The target is the sulfur carrier subunit of molybdopterin synthase from Chloroflexota, a small protein involved in making the molybdenum cofactor.

Target sequence: MPIVKIPAPLRAYVDGQKAIIIDGSTVSETVLNLAEKYPSIRQQIFDPEGRLRAFIKIFVEKENIKELIDGLDIDIQESDSLVIIASIAGGQ

Starting design, a 93-residue minibinder: SREEIKEEAVEALVRRLPGPTPRERELIKKILRQMFNQLLEQFIDLFGDDDEEEEEDEEERRKLYKLAAEVMRANADLHLKEARRLTKKILNQ

Co-folded model of the target and the binder:
Amino acid sequence: MPIVKIPAPLRAYVDGQKAIIIDGSTVSETVLNLAEKYPSIRQQIFDPEGRLRAFIKIFVEKENIKELIDGLDIDIQESDSLVIIASIAGGQ
Amino acid sequence: SREEIKEEAVEALVRRLPGPTPRERELIKKILRQMFNQLLEQFIDLFGDDDEEEEEDEEERRKLYKLAAEVMRANADLHLKEARRLTKKILNQ
């Protein structure tokens, strides 16, 4: 199961955790499973229509190669990490 | 060189703006630099090892600067919109 790394601004919504093991075979499945396990993070990463918020970016980390993803249907492996980055531009 | 990566990313975004005054341009640049630094802090935190003895690698730090620049470019419109909003707030516009 991949590891999901949580940026500091979002940690309050996942019990203060920096890294969480979440089941998933695609980026979208894994992020949705994260939101199922921690419902309070859902509104921070998805808009009311279920789309990823514009200030949320996800990187896939494969053996120190970090790729900014431009879609949610990207396959991931158990050895991969998802890294969530929150652009602070959306907060007041 | 790390500072060059940051300044190039900021300048690339500012070049997309139509006609700000010199004062507006400098405030927008200052805000964009702050946004870059906030992204960089997340990358350092999330891609850093838990080993507190592993710091100083200039090439590794430069890679993190490049990732922050990549995010700013990918979200250029979002960052510019917010930087302009904050600039107007500062200038009472």

The site spans a strand surface that includes target F59, V83 and I85, the nearby loops, and the tail running on from S87. The binder meets it with its second and third helices. All structures and outcomes here are computed, and none has been confirmed by experiment.

## Round 1: L39H and Q42M

Engineered into the starting design, L39H and Q42M greatly loosen predicted binding. In helix 2, L39 rests against target S87, whereas histidine only grazes that stretch. Q42 lies on target P7 and I85 and hydrogen bonds to the backbone of A86. Methionine keeps the packing but has no polar end to make that bond, and binder D45 also loses its salt bridge to target K18. Either replacement could be responsible, and neither is kept.

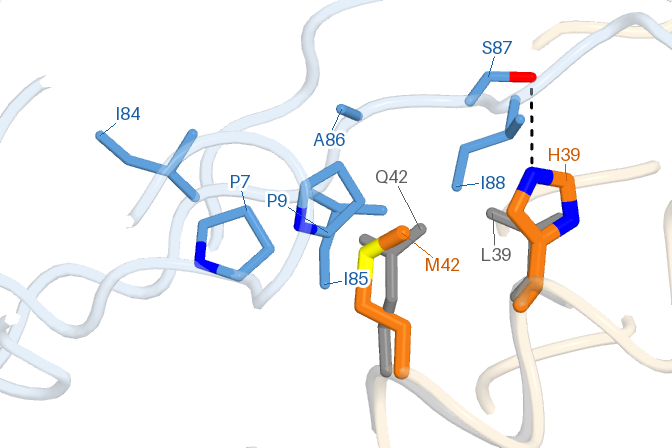
Q42M and L39H near target P7, I85, A86 and S87, with old side chains in gray, new ones in orange and target residues in blue. Only one of the repeated predictions is pictured each time, with dashes for its possible hydrogen bonds; the text follows the consensus of the predictions, so the two can differ.

## Round 2: F43K, L67I and N75V

Predicted binding after F43K, L67I and N75V is far worse than that of the running best. The variant has no reliable placement, so only the old contacts can be read. F43 covers target F59 and I85, L67 in helix 3 touches target F59 and K66, and N75 hydrogen bonds to target K57 and the A54 backbone. Putting lysine's charge on a hydrophobic patch is a plausible cause, though valine also gives up hydrogen bonding. The starting design stays.

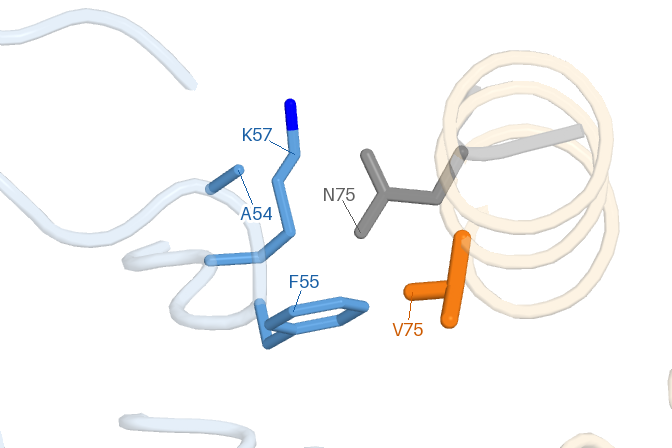
N75V beside target A54, F55 and K57.

## Round 3: L67M

With L67M, the binder is predicted to hold the target about as well as the running best. Methionine lies against target F59 and K66 just as leucine does, suggesting that either nonpolar chain can fill this spot. L67 is retained.

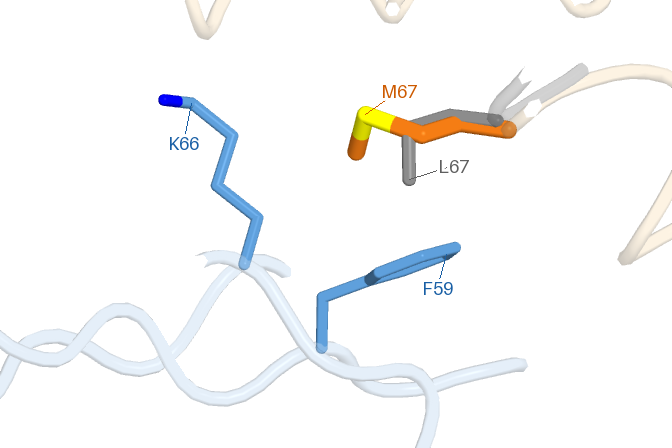
L67M beside target F59 and K66.

## Round 4: L46G and F47D

The L46G and F47D variant is predicted to bind far less strongly, and its position on the target is uncertain. In helix 2, L46 contacts target K5, I6, P7, K18 and V83, while F47 contacts target F59, E61, K66 and V83. Glycine removes one side chain and tends to destabilize helices, and aspartate would put a negative charge near target E61. The pair likely strips away much of the hydrophobic contact, and both are dropped.

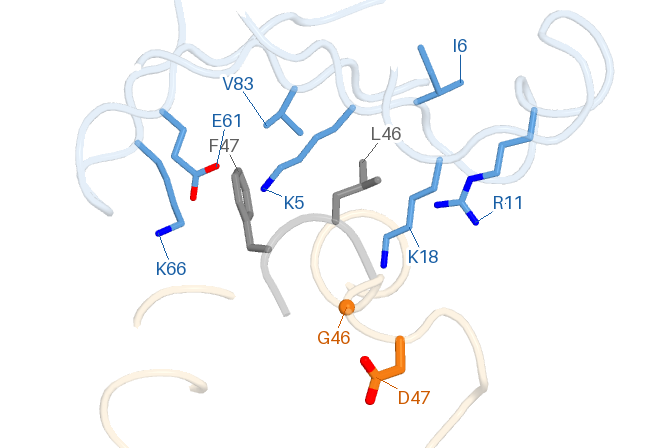
L46G and F47D, laid onto the earlier design's pose, near target K5, I6, E61, K66 and V83.

## Round 5: Q38Y and L86R

Introduced into the running best, Q38Y and L86R tighten predicted binding. Q38 in helix 2 has no lasting contact, but tyrosine reaches target P9, S87, I88 and A89, and binder Q42 now touches P9 too. A broad ring suits the nonpolar faces of proline, isoleucine and alanine. Position 86 in helix 3 stays clear of the target with either side chain, so tyrosine is the likelier contributor, although it is not tested alone. Both are carried forward.

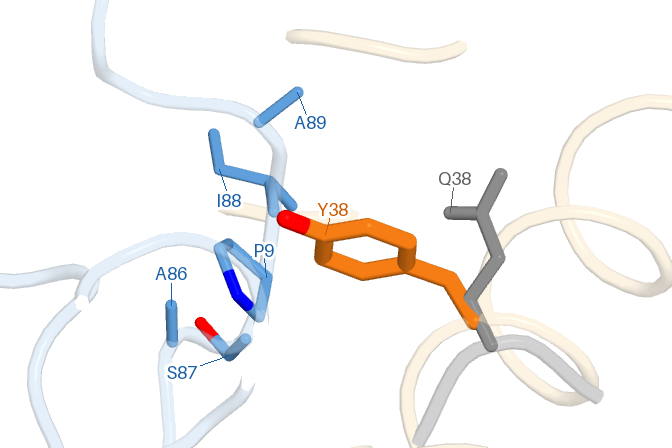
Q38Y beside target P9 and the stretch from A86 to A89.

## Round 6: L46F

Modelled binding after L46F is better than that of the running best. Phenylalanine keeps leucine's contacts with target K5, I6, P7 and V83, and trades target K18 for I85. The larger ring probably fills this hydrophobic patch more fully. The gain comes even though binder D45 loses its salt bridge to target K18 and binder N75 its hydrogen bond to target K57. F46 joins the running best.

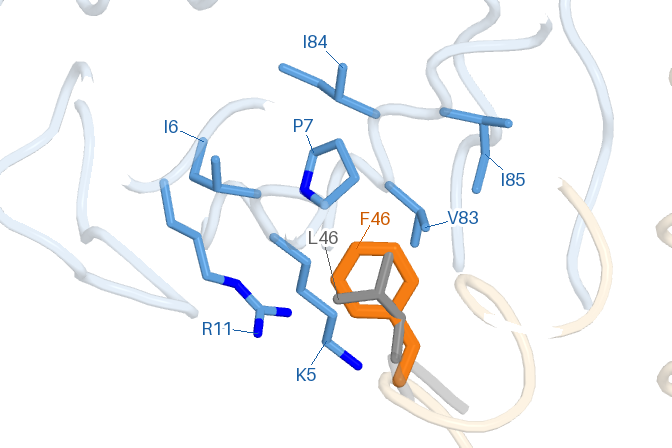
L46F among target K5, I6, P7, V83 and I85.

## Round 7: L39I, N75S and E82V

With L39I, N75S and E82V, the binder is expected to grip the target more tightly. Isoleucine keeps leucine's contact with target S87. The shorter S75 gives up asparagine's hydrogen bonds to target A54 and S87 and forms one to K57. Late in helix 3, E82 only brushes target I88, while valine settles against I88 and Q92, and binder R85 and R86 now hydrogen bond to the Q92 backbone. A better hold on the tail may explain the gain, but the replacements cannot be separated. All three are kept.

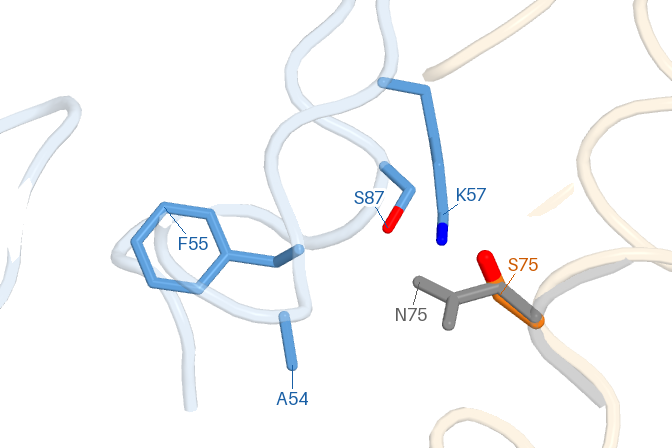
N75S beside target A54, F55, K57 and S87.

## Round 8: Y38W, D45H and H79N

The Y38W, D45H and H79N variant is expected to bind much less strongly. Tryptophan keeps most of tyrosine's packing and hydrogen bonds to the target A86 backbone. H45, however, loses aspartate's salt bridge to target R11 and its backbone hydrogen bond to target K18. In helix 3, H79 bonds to the target S87 backbone and leans on I88, while N79 hardly reaches either. Losing these two anchors seems the likeliest explanation, and the set is discarded.

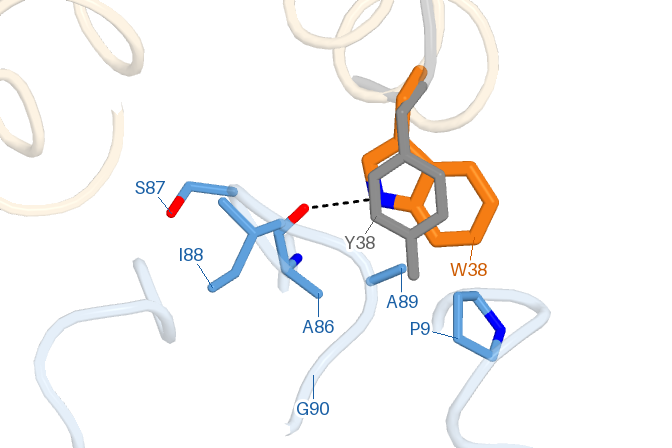
Y38W beside target P9 and the stretch from A86 to G90.

## Round 9: L67M

Engineered into the present running best, L67M preserves predicted binding. Methionine again matches leucine's contacts with target F59 and K66, so the two look interchangeable in this background too. L67 stays.

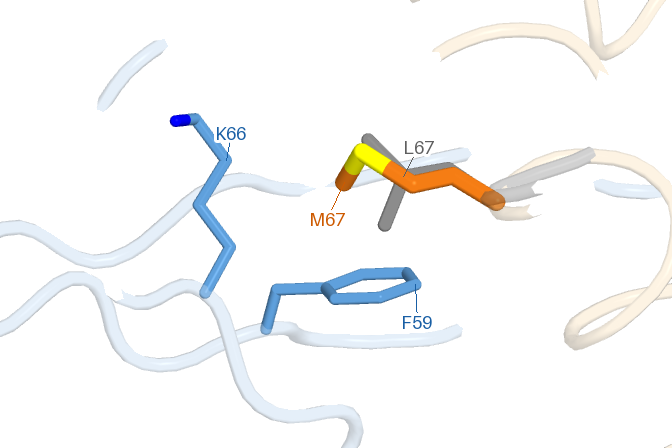
L67M next to target F59 and K66.

## Round 10: L17A and D50E

Computed binding after L17A and D50E is on par with that of the running best. Both positions lie in binder loops and have no persistent target contact before or after. Binder R85 loses its hydrogen bond to target Q92 at no evident cost, suggesting that this bond matters little by itself. Neither replacement is kept.

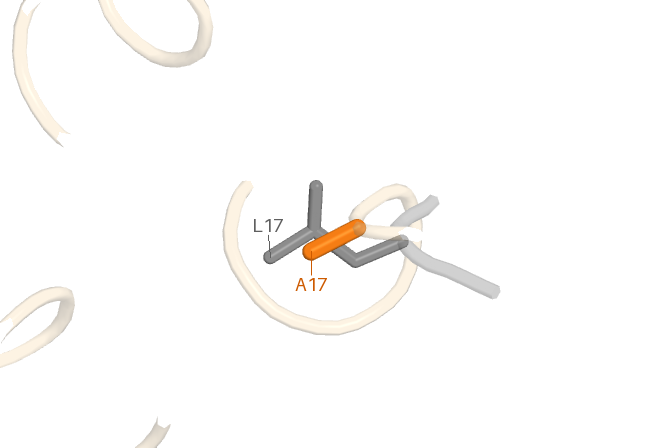
L17A, with no target residue close enough to be drawn.

## Round 11: K63E and A74K

With K63E and A74K, the binder is predicted to bind much like the running best. Both are in helix 3, where position 63 stays away from the target whichever charge it carries. A74 skims target K57 and L68, and the longer lysine lies against L68. That added contact brings no apparent benefit, and the running best is unchanged.

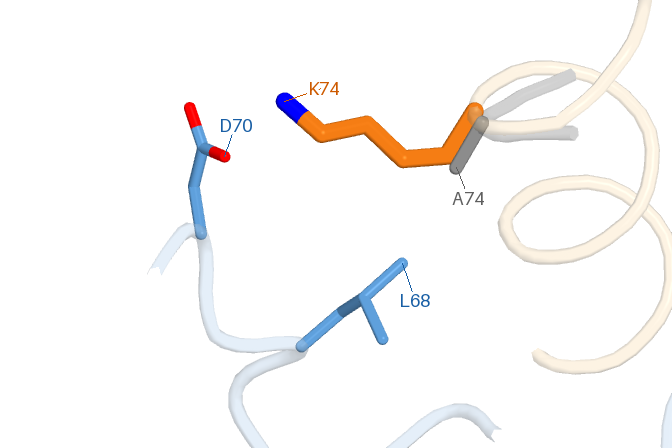
A74K near target L68 and D70.

## Round 12: I39L, F43M and E70Q

The I39L, F43M and E70Q variant is predicted to bind less strongly. Each new side chain keeps its predecessor's partners: target S87 for position 39, target F59 and I85 for 43, and target L68 for 70 in helix 3. Nearby, binder Y38 and Q42 lose touch with target P9, and Q42 also with target P7. Flexible methionine may support helix 2 less well than a ring does, but the contacts do not single out a cause. None is kept.

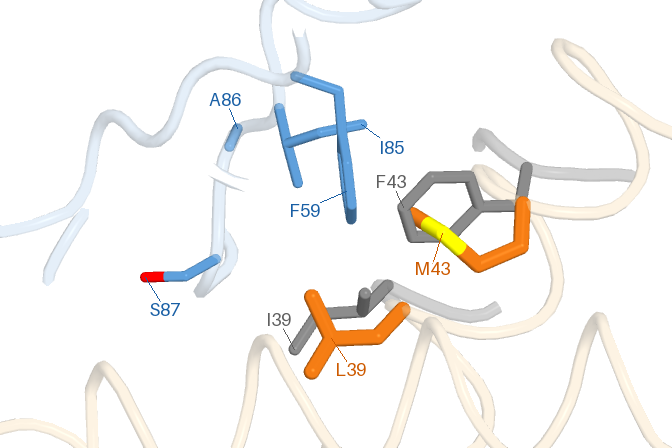
I39L and F43M near target F59, I85, A86 and S87.

## Round 13: I39Y and L67E

Placed in the running best, I39Y and L67E sharply loosen predicted binding. Tyrosine keeps the contact with target S87 and adds hydrogen bonds to S87 and the I88 backbone. Glutamate still touches target F59 and K66 and adds a salt bridge to K66. Meanwhile, binder L78 and H79 lose target I88, and H79 loses its bond to the S87 backbone. The bulky ring may pull the tail away from helix 3, and a charge may sit poorly against target F59. Both are rejected.

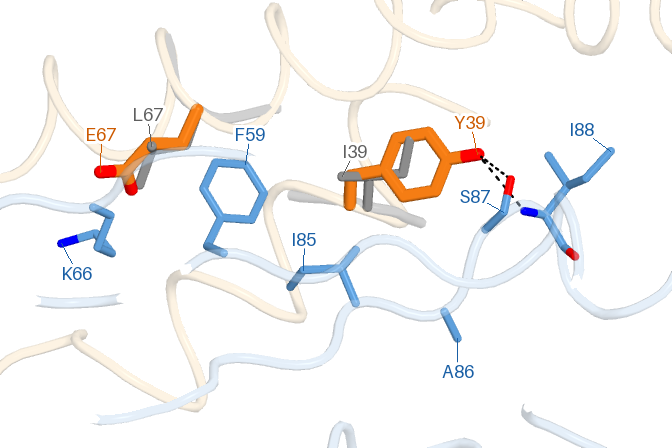
I39Y and L67E near target F59, K66, S87 and I88.

## Round 14: Y38H, F46L and R86L

Predicted binding after Y38H, F46L and R86L falls far below that of the running best. Histidine hydrogen bonds to the target A86 backbone, but of tyrosine's packing partners it keeps only I88. Leucine at 46 regains target K18 while losing I6, V83 and I85, and L86 cannot make arginine's bond to target Q92. The result agrees with rounds 5 and 6, where larger rings at 38 and 46 accompany gains. The running best stands.

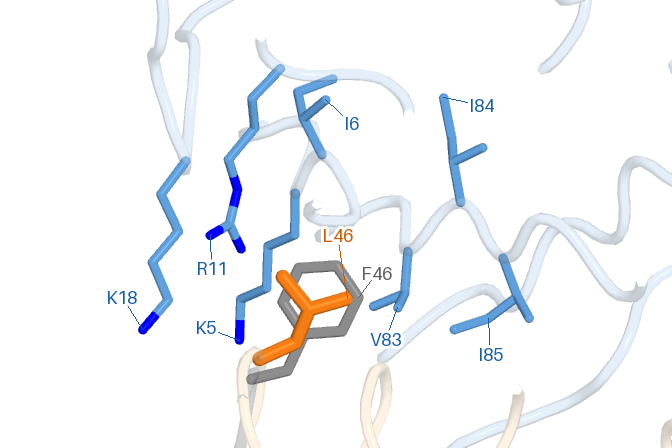
F46L near target K5, I6, K18, V83 and I85.

## Round 15: A76P

With A76P, expected binding is about level with the running best. Neither residue makes steady contact with the target, though binder H79 shifts its hydrogen bond from the backbone of target S87 to its side chain. Proline usually disrupts a helix, so this result says little about whether helix 3 would stay stable. A76 is retained.

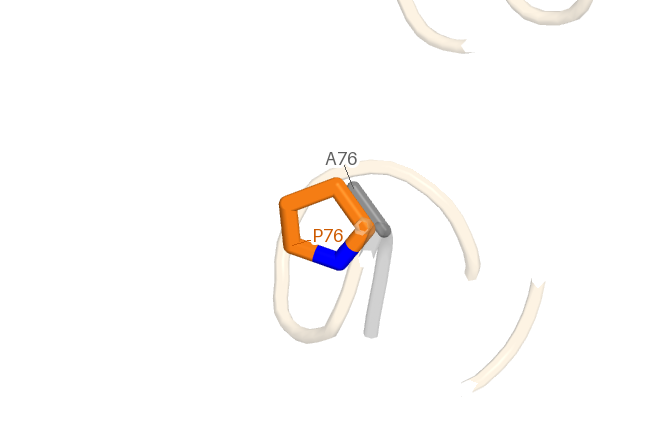
A76P, with no target residue near enough to be drawn.

## Round 16: F46Y, S75W and R86M

The F46Y, S75W and R86M variant is expected to bind less strongly. Tyrosine keeps phenylalanine's contacts and adds hydrogen bonds to the backbone of target K5 and I84. Tryptophan trades serine's bond to target K57 for one to the A54 backbone and spreads across target F55 to K57 and I85 to S87. M86 touches target Q92 without arginine's hydrogen bond. Binder Y38, I39 and Q42 each lose a contact, so the added bulk may push helix 2 out of place. None is carried forward.

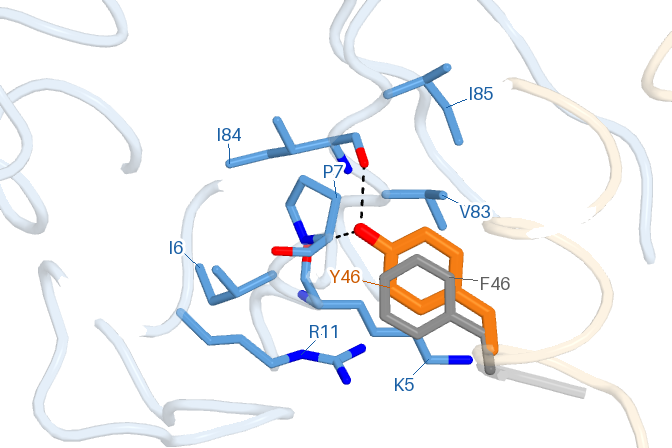
F46Y among target K5, I6, P7, V83, I84 and I85.

## Round 17: F43I, F46Y and L67F

Built into the running best, F43I, F46Y and L67F loosen predicted binding. The smaller I43 loses target F59 and only just reaches I85. F67 keeps target F59 but exchanges K66 for L68, and Y46 makes the same backbone bonds as in round 16. Thinner packing at 43 is a plausible cause. Burying tyrosine's hydroxyl could also carry a cost, though F46Y is never tested alone. All three are dropped.

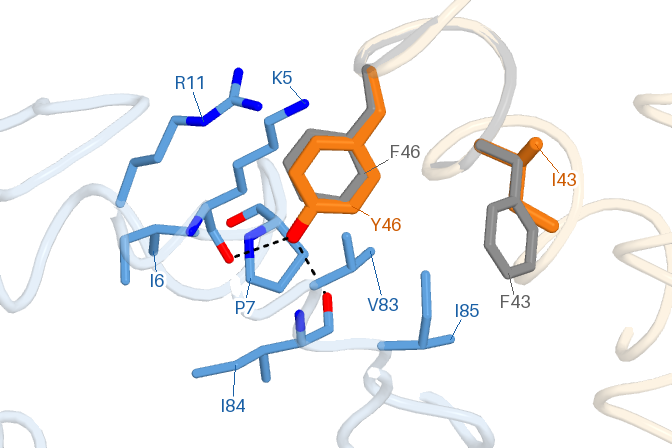
F46Y and F43I near target K5, P7, V83, I84 and I85.

## What the target wants

The overall best is the design from round 7, carrying Q38Y, L39I, L46F, N75S, E82V and L86R. Its interface is modelled with confidence, and it is predicted to bind far better than the start.

Final sequence: SREEIKEEAVEALVRRLPGPTPRERELIKKILRQMFNYILEQFIDFFGDDDEEEEEDEEERRKLYKLAAEVMRASADLHLKVARRRTKKILNQ

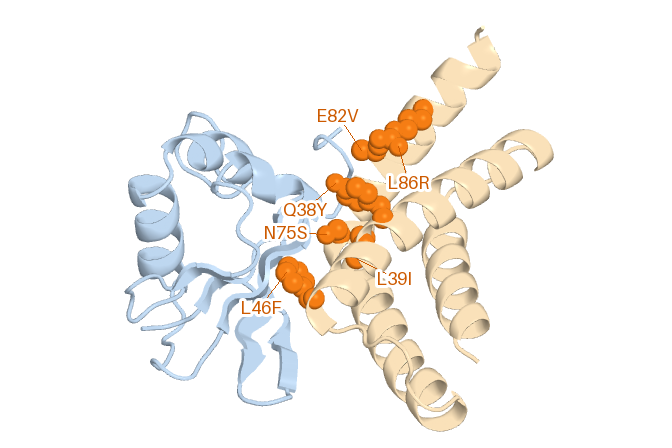
The final complex, with the target in pale blue, the binder in pale orange and the side chains that differ from the start as orange spheres.

The predictions favor a hydrophobic center, with binder F43, F46 and F47 covering target P7, F59, V83 and I85. Phenylalanine at 46 is the one gain traced to a single replacement. Beside this center, leucine or methionine serves at binder position 67.

Along the target's tail, they favor tyrosine at binder position 38, a compact aliphatic residue at 39, and L78, H79 and V82 against target I88. The best design also keeps well-placed polar contacts: binder Q42 to the target A86 backbone, D45 to target R11, S75 to target K57, and H79 to the target S87 backbone. These preferences rest mostly on grouped replacements and are less certain.

The predictions argue against charged or smaller side chains in the hydrophobic center, and against rings at 39 or great bulk at 75. Extra hydrogen bonds and salt bridges do not rescue variants that disturb the existing packing, and replacements away from the interface offer no predicted gain on their own.